# Fitting a nanobody to the molybdopterin synthase catalytic subunit

This site on the molybdopterin synthase catalytic subunit from Pseudomonadota poses a mixed chemical problem. Its helices, strands and loops place hydrophobic side chains beside charged ones, so a binder must cover nonpolar surface without stranding polar groups away from water. All structures and binding effects described here are predicted by computation, and none has been measured.

Target sequence: MIRVQQGKFDVGAEMAEICEGDFAVGGIASFVGVVRDTGSGPDGFMTLEHYPGMTERKLADIEQQARARWDLANVLIVHRYGKLAVGEQIVLVITASAHRDAH

Starting nanobody: QVQLVESGGGLVQAGGSLRLSCAASGRTSSIDIVGWFRQAPGKERDIVAAIDTDSGSTYYADSVKGRFTISRDNAKNTVYLQMNSLKPEDTAVYYCNALSLLGLDDPDLQSWGQGTQVTVSS

Backbone model:
């Protein structure tokens, strides 16, 4: 699933939702990107551009490349745009493995 | 990091043509989308055209469709905006933007050029 949005996301809620009712999931990995301080201090911000349609298609291609390389049960990509303060979360990627060896 | 340098702006008569160049340097392999924006005096910066650096898929604002063409020379890491049938309303500073999605290879996510002035006289 791919979401491109201006609003914030909740990592814990999204991780709980992606695994709900899926008993085949044996592993979860996540990546969270955040706005860096590039010299403006903690009160700084960036305005991240959105290319409607293109951004979503490019993220879909990235997901398909990951699925071609790994056996993934679920994938969530959330990518924000617009005005973002230093320290805000920009990107969430969650991958869930479709199968793992039991031990 | 990615650095962008625009060139090709200038003064042109209505109906004329210009070609803008956006030359990228640095971590150019991380660039996913390149876009051209423009800002007229007293107005907000608006998208003009964009290109996906891998697929070559393009986007154009309605106001420039059929008149402007965005293209990329992969060997030169340069994106072009061919502007034909120019109108006085195309007068603006034109900016290049490079977007690196997800930030996996480059945490800065986007870069802007300094801009190049295009002036179309009637």
């Amino acid at each position: 699933m791919i979401r491109v949005q201006q609003g914030k996301f909740d990592v814990g809620a999204e991780m709980a939702e992606i695994c709900e009712g899926d008993f085949a999931v044996g592993g979860i990995a996540s990546f969270v990107g955040v706005v860096r301080d590039t010299g403006s201090g903690p009160d700084g911000f960036m305005t991240l551009e959105h290319y409607p349609g293109m951004t979503e298609r490019k993220l879909a291609d990235i997901e398909q490349q990951a699925r071609a390389r790994w056996d993934l049960a679920n994938v969530l990509i959330v990518h924000r745009y617009g005005k973002l303060a230093v320290g805000e979360q920009i990107v969430l990627v969650i991958t869930a493995s479709a199968h793992r060896d039991a031990h | 990091q990615v650095q962008l340098v625009e060139s090709g702006g200038g003064l042109v008569q209505a109906g004329g043509s210009l070609r803008l160049s956006c030359a990228a340097s640095g971590r150019t392999s991380s660039i996913d989308i390149v876009g051209w924006f423009r800002q007229a005096p007293g107005k907000e910066r608006d998208i003009v055209a964009a290109i996906d650096t891998d697929s070559g898929s393009t986007y154009y604002a309605d106001s420039v469709k059929g008149r402007f063409t965005i293209s990329r020379d992969n060997a030169k890491n340069t994106v072009y905006l061919q502007m034909n049938s120019l109108k006085p309303e195309d007068t603006a500073v034109y900016y290049c933007n490079a977007l690196s999605l997800l930030g996996l290879d480059d945490p800065d996510l986007q870069s802007w050029g300094q801009g190049t002035q295009v002036t179309v006289s009637s």

Residues are numbered sequentially along each chain, not by an antibody scheme. Initially, binder Ile33, Phe37, Ile47, Ala50 and Leu99 surround target Tyr51. In CDR3, Leu101 and Leu102 lie against target Leu59, while binder aspartates pair with target Lys58 and Arg36. Each step mutates the best design so far, called the parent, and only an improvement replaces it.

## Step 1: V34M+A50G

V34M+A50G is predicted to strengthen binding and is carried forward. Binder Gly50 gives up most of alanine's contact with target Tyr51 and Met54, while binder Tyr59 gains contact with target Pro52. Removing a methyl group may let the surfaces settle together. Binder Met34, like valine, only grazes target Tyr51, but could also contribute.

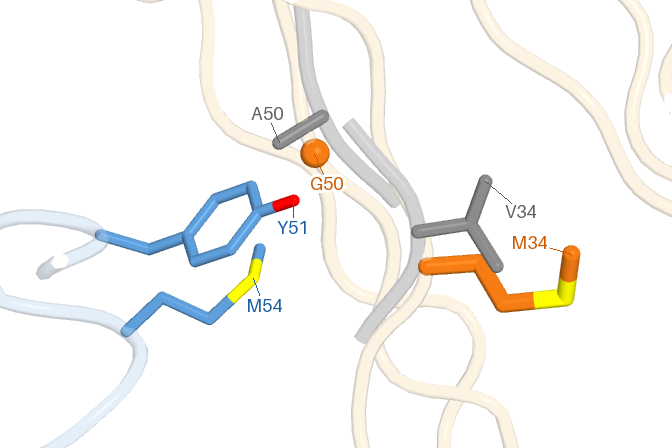
A50G and V34M beside target Tyr51 and Met54, with old side chains gray, new ones orange and target residues blue. Dashes in these pictures mark polar contacts in a single prediction; a bond that most other predictions lack is treated as absent in the text.

## Step 2: S29D+G50A

S29D+G50A gives a poorer predicted binder. Binder position 29 has no lasting target contact either way. Restoring Ala50 recovers packing on target Tyr51 and Met54, but binder Gly35 loses its backbone hydrogen bond to that tyrosine, suggesting that the methyl group acts as a wedge.

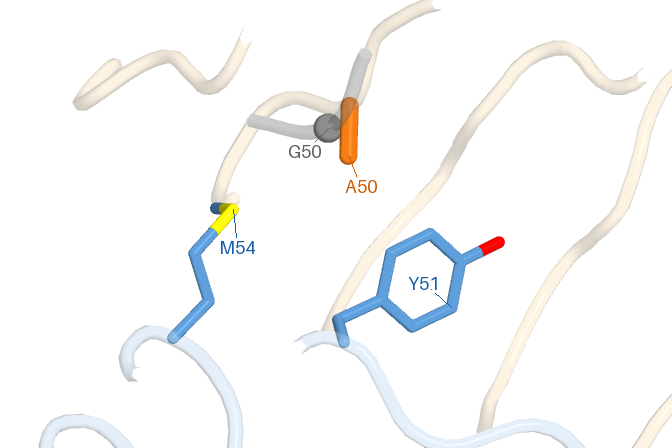
G50A beside target Tyr51 and Met54.

## Step 3: I51A+T58F

With I51A+T58F, predicted binding is about unchanged, so the parent stays. Both positions merely brush the target before and after. Binder Ser57 gains a hydrogen bond to target Arg57 while binder Asp108 loses its salt bridge to target Arg36, changes that may cancel.

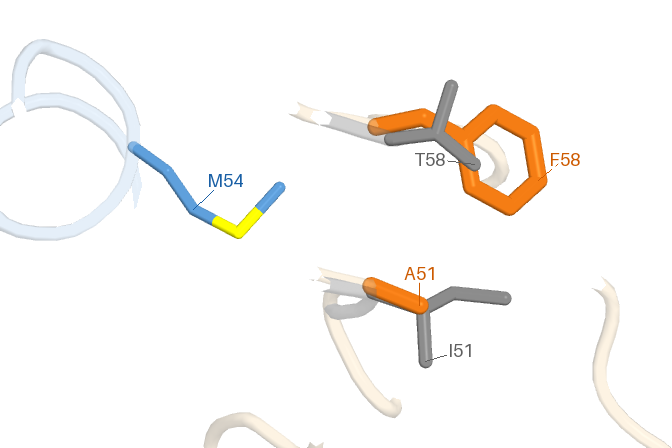
T58F and I51A near target Met54.

## Step 4: I33E+L102F

I33E+L102F makes a better predicted binder, which becomes the parent. Binder Glu33 keeps isoleucine's contacts with target Tyr51 and Met54 and adds hydrogen bonds to the backbone and side chain of target Thr55. Binder Phe102 retains leucine's contacts with target Leu59, Ile62 and Val93 and also reaches Phe31 and Val91. A carboxylate with polar partners and a larger ring on nonpolar surface could both help.

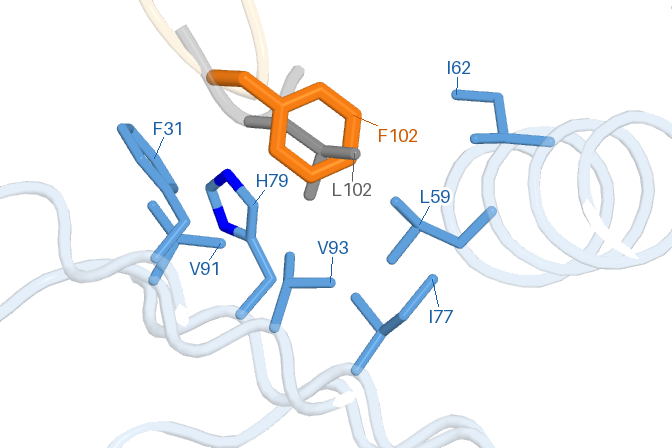
L102F among target Phe31, Leu59, Ile62, Val91 and Val93.

## Step 5: M34F+L99F

M34F+L99F is predicted to weaken binding. Binder position 34 remains marginal, while Phe99 rests against target His79 instead of Tyr51, where leucine sits. Binder Gln110 also loses its hydrogen bond to the backbone of target Thr47. The ring may fit poorly in the cluster around the tyrosine.

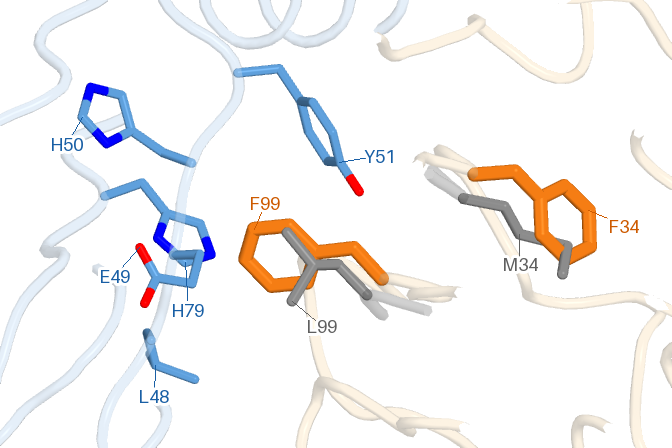
L99F and M34F near target Leu48, Tyr51 and His79.

## Step 6: Y59M+Q110M

Predicted binding hardly moves with Y59M+Q110M, and neither mutation is kept. Binder Met59 still touches target Met54 but trades Pro52 for Tyr51. Binder Met110 preserves packing on target Leu48 and Glu49 without glutamine's hydrogen bonds. New contact between binder Leu99 and target Leu48 may compensate.

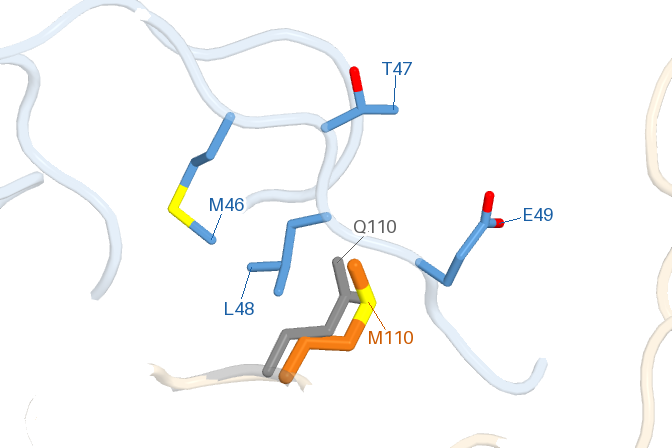
Q110M alongside target Met46, Thr47, Leu48 and Glu49.

## Step 7: G50S+L109A

The G50S+L109A variant is a far poorer predicted binder. No reliable complex emerges, so only the parent's contacts offer clues. Serine may crowd target Tyr51 and Met54, and alanine may be too short to replace leucine against target Ile90.

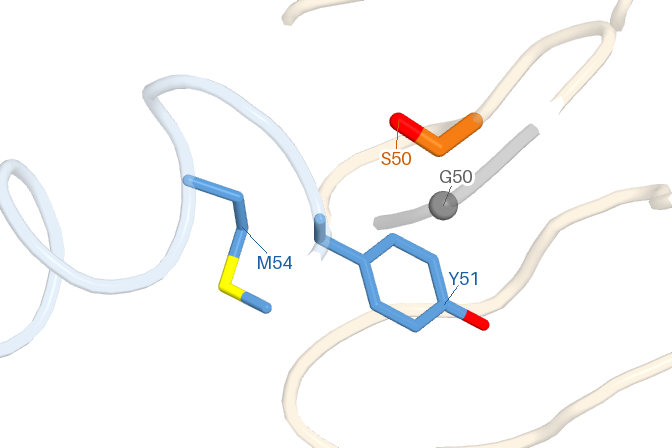
G50S beside target Tyr51 and Met54.

## Step 8: E33D+T58I

E33D+T58I is predicted to weaken binding greatly. Binder Asp33 keeps glutamate's charge but loses the hydrogen bonds to target Thr55, plausibly because it is one methylene shorter. With Ile58, the binder's backbone hydrogen bond to target Arg57 also disappears, so either mutation could be responsible.

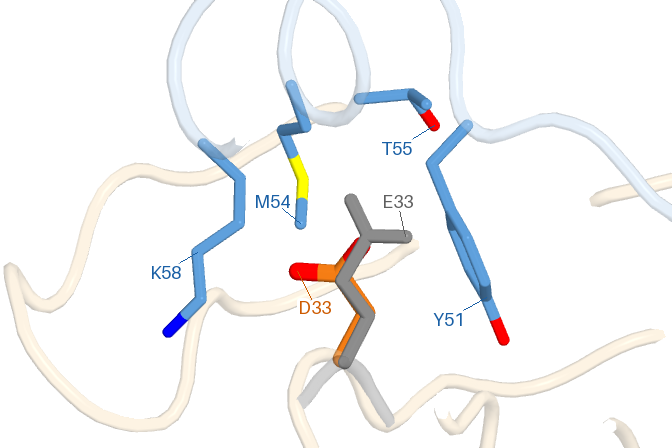
E33D near target Tyr51, Met54, Thr55 and Lys58.

## Step 9: L101Q+D108G

L101Q+D108G yields a much poorer predicted binder. Binder Gln101 adds a hydrogen bond to target His79 but abandons leucine's packing on Lys58 and Leu59, and binder Glu33 lets go of target Thr55. Binder position 108 makes little contact either way. The new polar bond apparently cannot repay these losses.

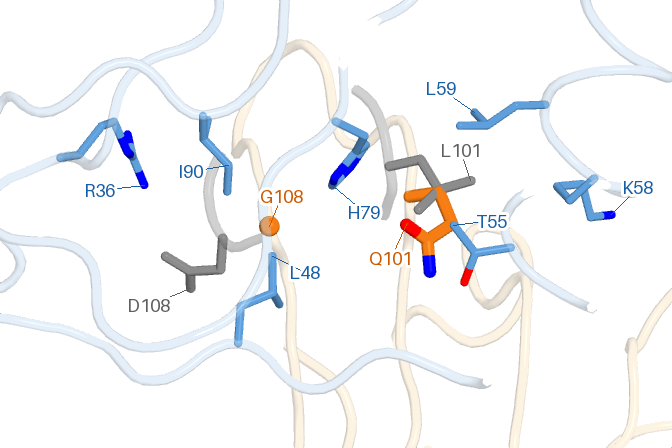
L101Q and D108G with target Arg36, Thr55, Lys58, Leu59 and His79.

## Step 10: S55N+Q110Y

Together, S55N+Q110Y are predicted to weaken binding sharply. Binder Asn55 turns a slight contact with target Asp61 into a hydrogen bond, while binder Tyr110 reaches target Met46 but leaves Glu49. Binder Asn97 and Leu99 both disengage from target Tyr51, which may outweigh the gains.

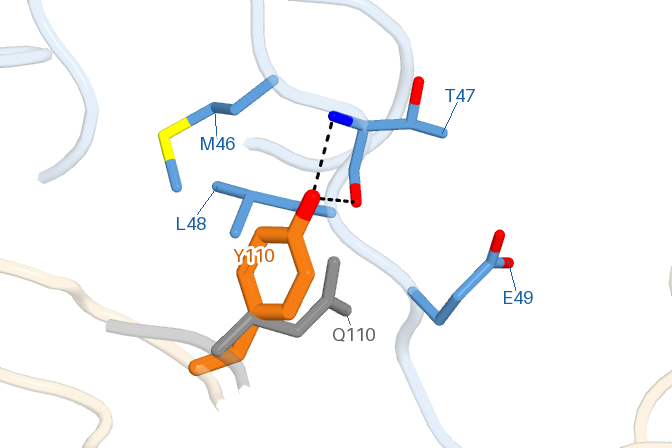
Q110Y alongside target Met46, Thr47, Leu48 and Glu49.

## Step 11: D52W+D108E

D52W+D108E produces a far poorer predicted binder, with no dependable bound arrangement. In the parent, Asp52 forms a salt bridge with target Lys58, despite lying near the like-charged target Asp61. Tryptophan removes that charge and adds bulk, a likelier cause than lengthening the binder's lightly engaged Asp108.

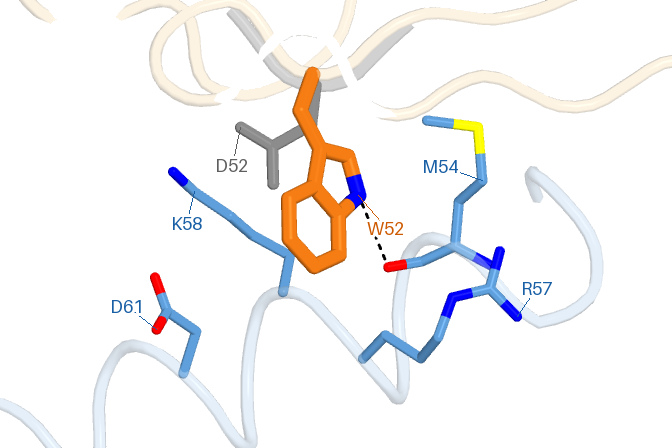
D52W near target Met54, Arg57, Lys58 and Asp61.

## Step 12: E33I+F102D

E33I+F102D is predicted to weaken binding severely. Binder Ile33 keeps the packing on target Tyr51 and Met54 but loses the bonds to Thr55. Binder Asp102 holds none of phenylalanine's contacts, consistent with the cost of moving a charge from water onto hydrophobic surface.

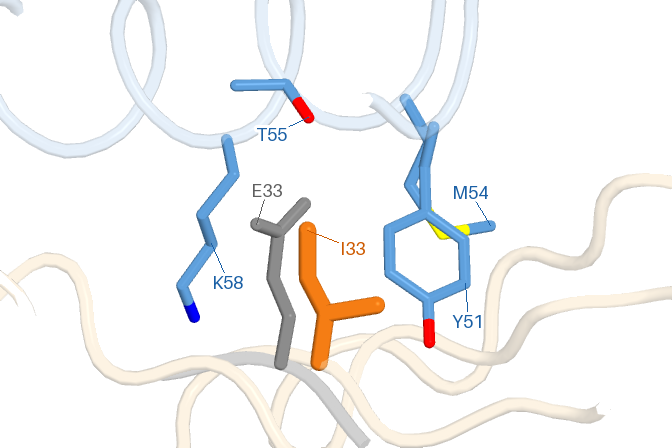
E33I near target Tyr51, Met54, Thr55 and Lys58.

## Step 13: D32Q+G50W

With D32Q+G50W, the nanobody is a much poorer predicted binder and cannot be placed reliably. Tryptophan probably finds too little room where glycine faces target Tyr51 and Met54. Replacing binder Asp32 also removes a negative charge beside target Lys58.

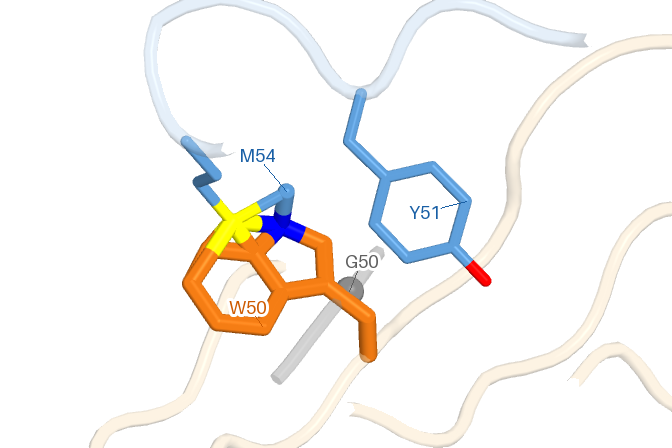
G50W beside target Tyr51 and Met54.

## Step 14: T58F+N97Y

T58F+N97Y is predicted to weaken binding greatly, leaving the complex uncertain. The parent's Thr58 backbone hydrogen-bonds to target Arg57, and its Asn97 to target Tyr51. Since T58F is tolerated in step 3, suspicion falls on the bulky Tyr97, although the parent and accompanying mutation differ there.

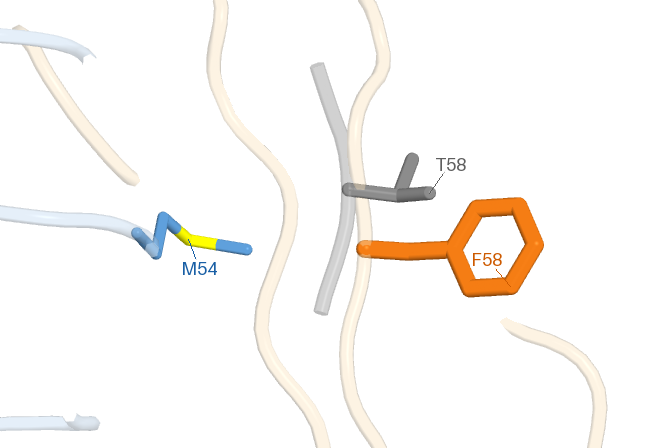
T58F near target Met54.

## Step 15: D52S+L101D

The D52S+L101D variant is a far poorer predicted binder. Binder Ser52 loses the salt bridge to target Lys58. Binder Asp101 only skims that lysine, giving up leucine's packing and the backbone hydrogen bond to target His79. Binder Asp32 and Asp54 now pair with the lysine, but apparently cannot offset these losses and the separation of binder Glu33 from target Thr55.

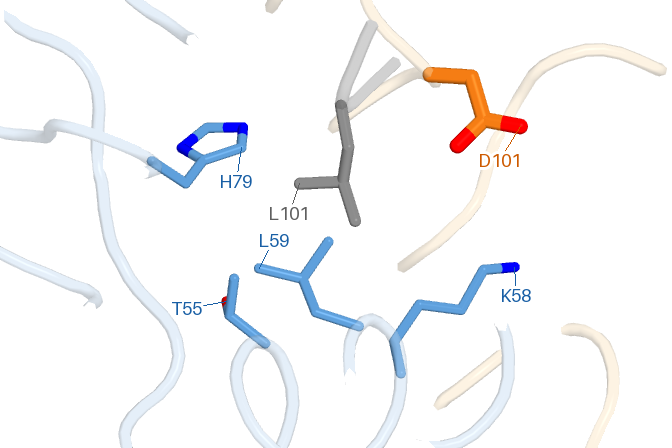
L101D near target Thr55, Lys58, Leu59 and His79.

## Step 16: P107E+L109F

P107E+L109F is predicted to strengthen binding, and both mutations enter the parent. Binder Phe109 extends leucine's contact with target Ile90 to Gly33 and Val91, while binder Glu107 touches target Arg36 less than proline does and forms no salt bridge. A ring covering the space above a glycine is a plausible source of the gain, though it is not tested alone.

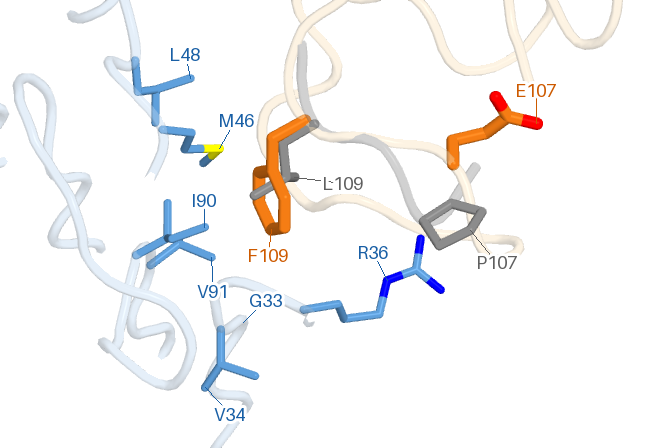
L109F and P107E with target Gly33, Arg36, Ile90 and Val91.

## Step 17: G50A+F102D

G50A+F102D gives a much poorer predicted binder without a trustworthy pose. Alanine may crowd target Tyr51, while aspartate replaces the ring covering target Phe31, Leu59 and their neighbours. Both readings agree with steps 2 and 12.

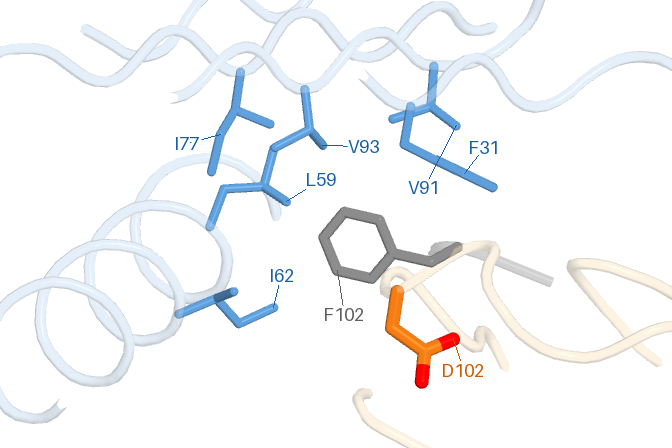
F102D among target Phe31, Leu59, Ile62, Val91 and Val93.

## Step 18: F102R+F109V

F102R+F109V is predicted to weaken binding sharply. Of phenylalanine's partners, binder Arg102 retains only target Ile62, and it brings positive charge near target Lys58. Binder Val109 touches target Met46 and Leu48 instead of Gly33, Ile90 and Val91. Lost nonpolar coverage and repulsion probably both contribute.

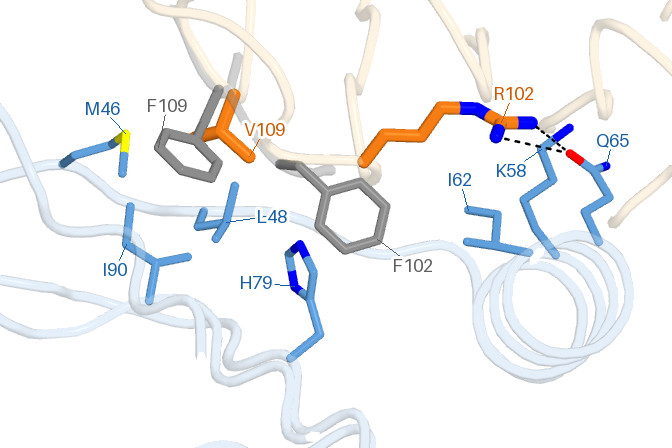
F102R and F109V with target Met46, Leu48, Lys58, Ile62 and Ile90.

## The resulting design and what the target wants

The best design comes from step 16 and carries I33E+V34M+A50G+L102F+P107E+L109F. It is a far better predicted binder than the starting nanobody, and its interface is modelled with confidence.

Final nanobody: QVQLVESGGGLVQAGGSLRLSCAASGRTSSIDEMGWFRQAPGKERDIVAGIDTDSGSTYYADSVKGRFTISRDNAKNTVYLQMNSLKPEDTAVYYCNALSLFGLDDEDFQSWGQGTQVTVSS

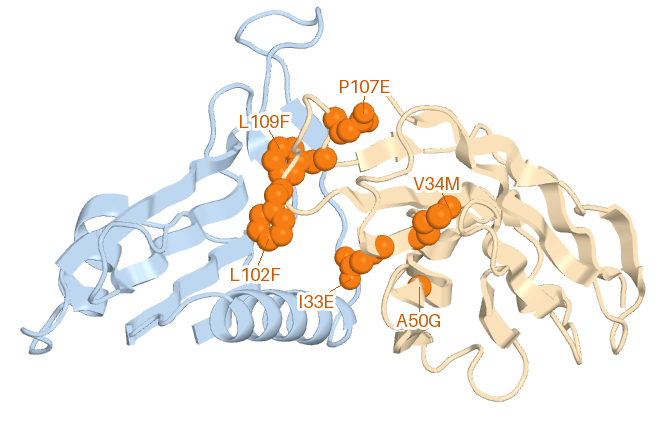
The final complex, with the target pale blue, the binder pale orange and side chains that differ from the start as orange spheres.

Because mutations come in pairs, preferences at single positions are inferences. The predictions favor a hydrophobic CDR3 face: Phe102 over target Phe31, Leu59, Ile62, Val91 and Val93, Phe109 over target Gly33 and Ile90, and Leu101 against target Leu59 and His79. Around this face they favor polar groups with enough reach, notably binder Glu33 bonding to target Thr55 and binder Asp52 pairing with target Lys58. Target Tyr51 appears best accommodated when binder Gly50 leaves room, Asn97 supplies a hydrogen bond and Leu99 packs alongside.

The changes to avoid, by these predictions, are a charge of either sign at binder position 102, polar residues at 101, small side chains at 109, a shorter acid at 33, and added bulk at 50, 52 or 97. A new hydrogen bond or salt bridge is not expected to help when it comes at the expense of the central packing.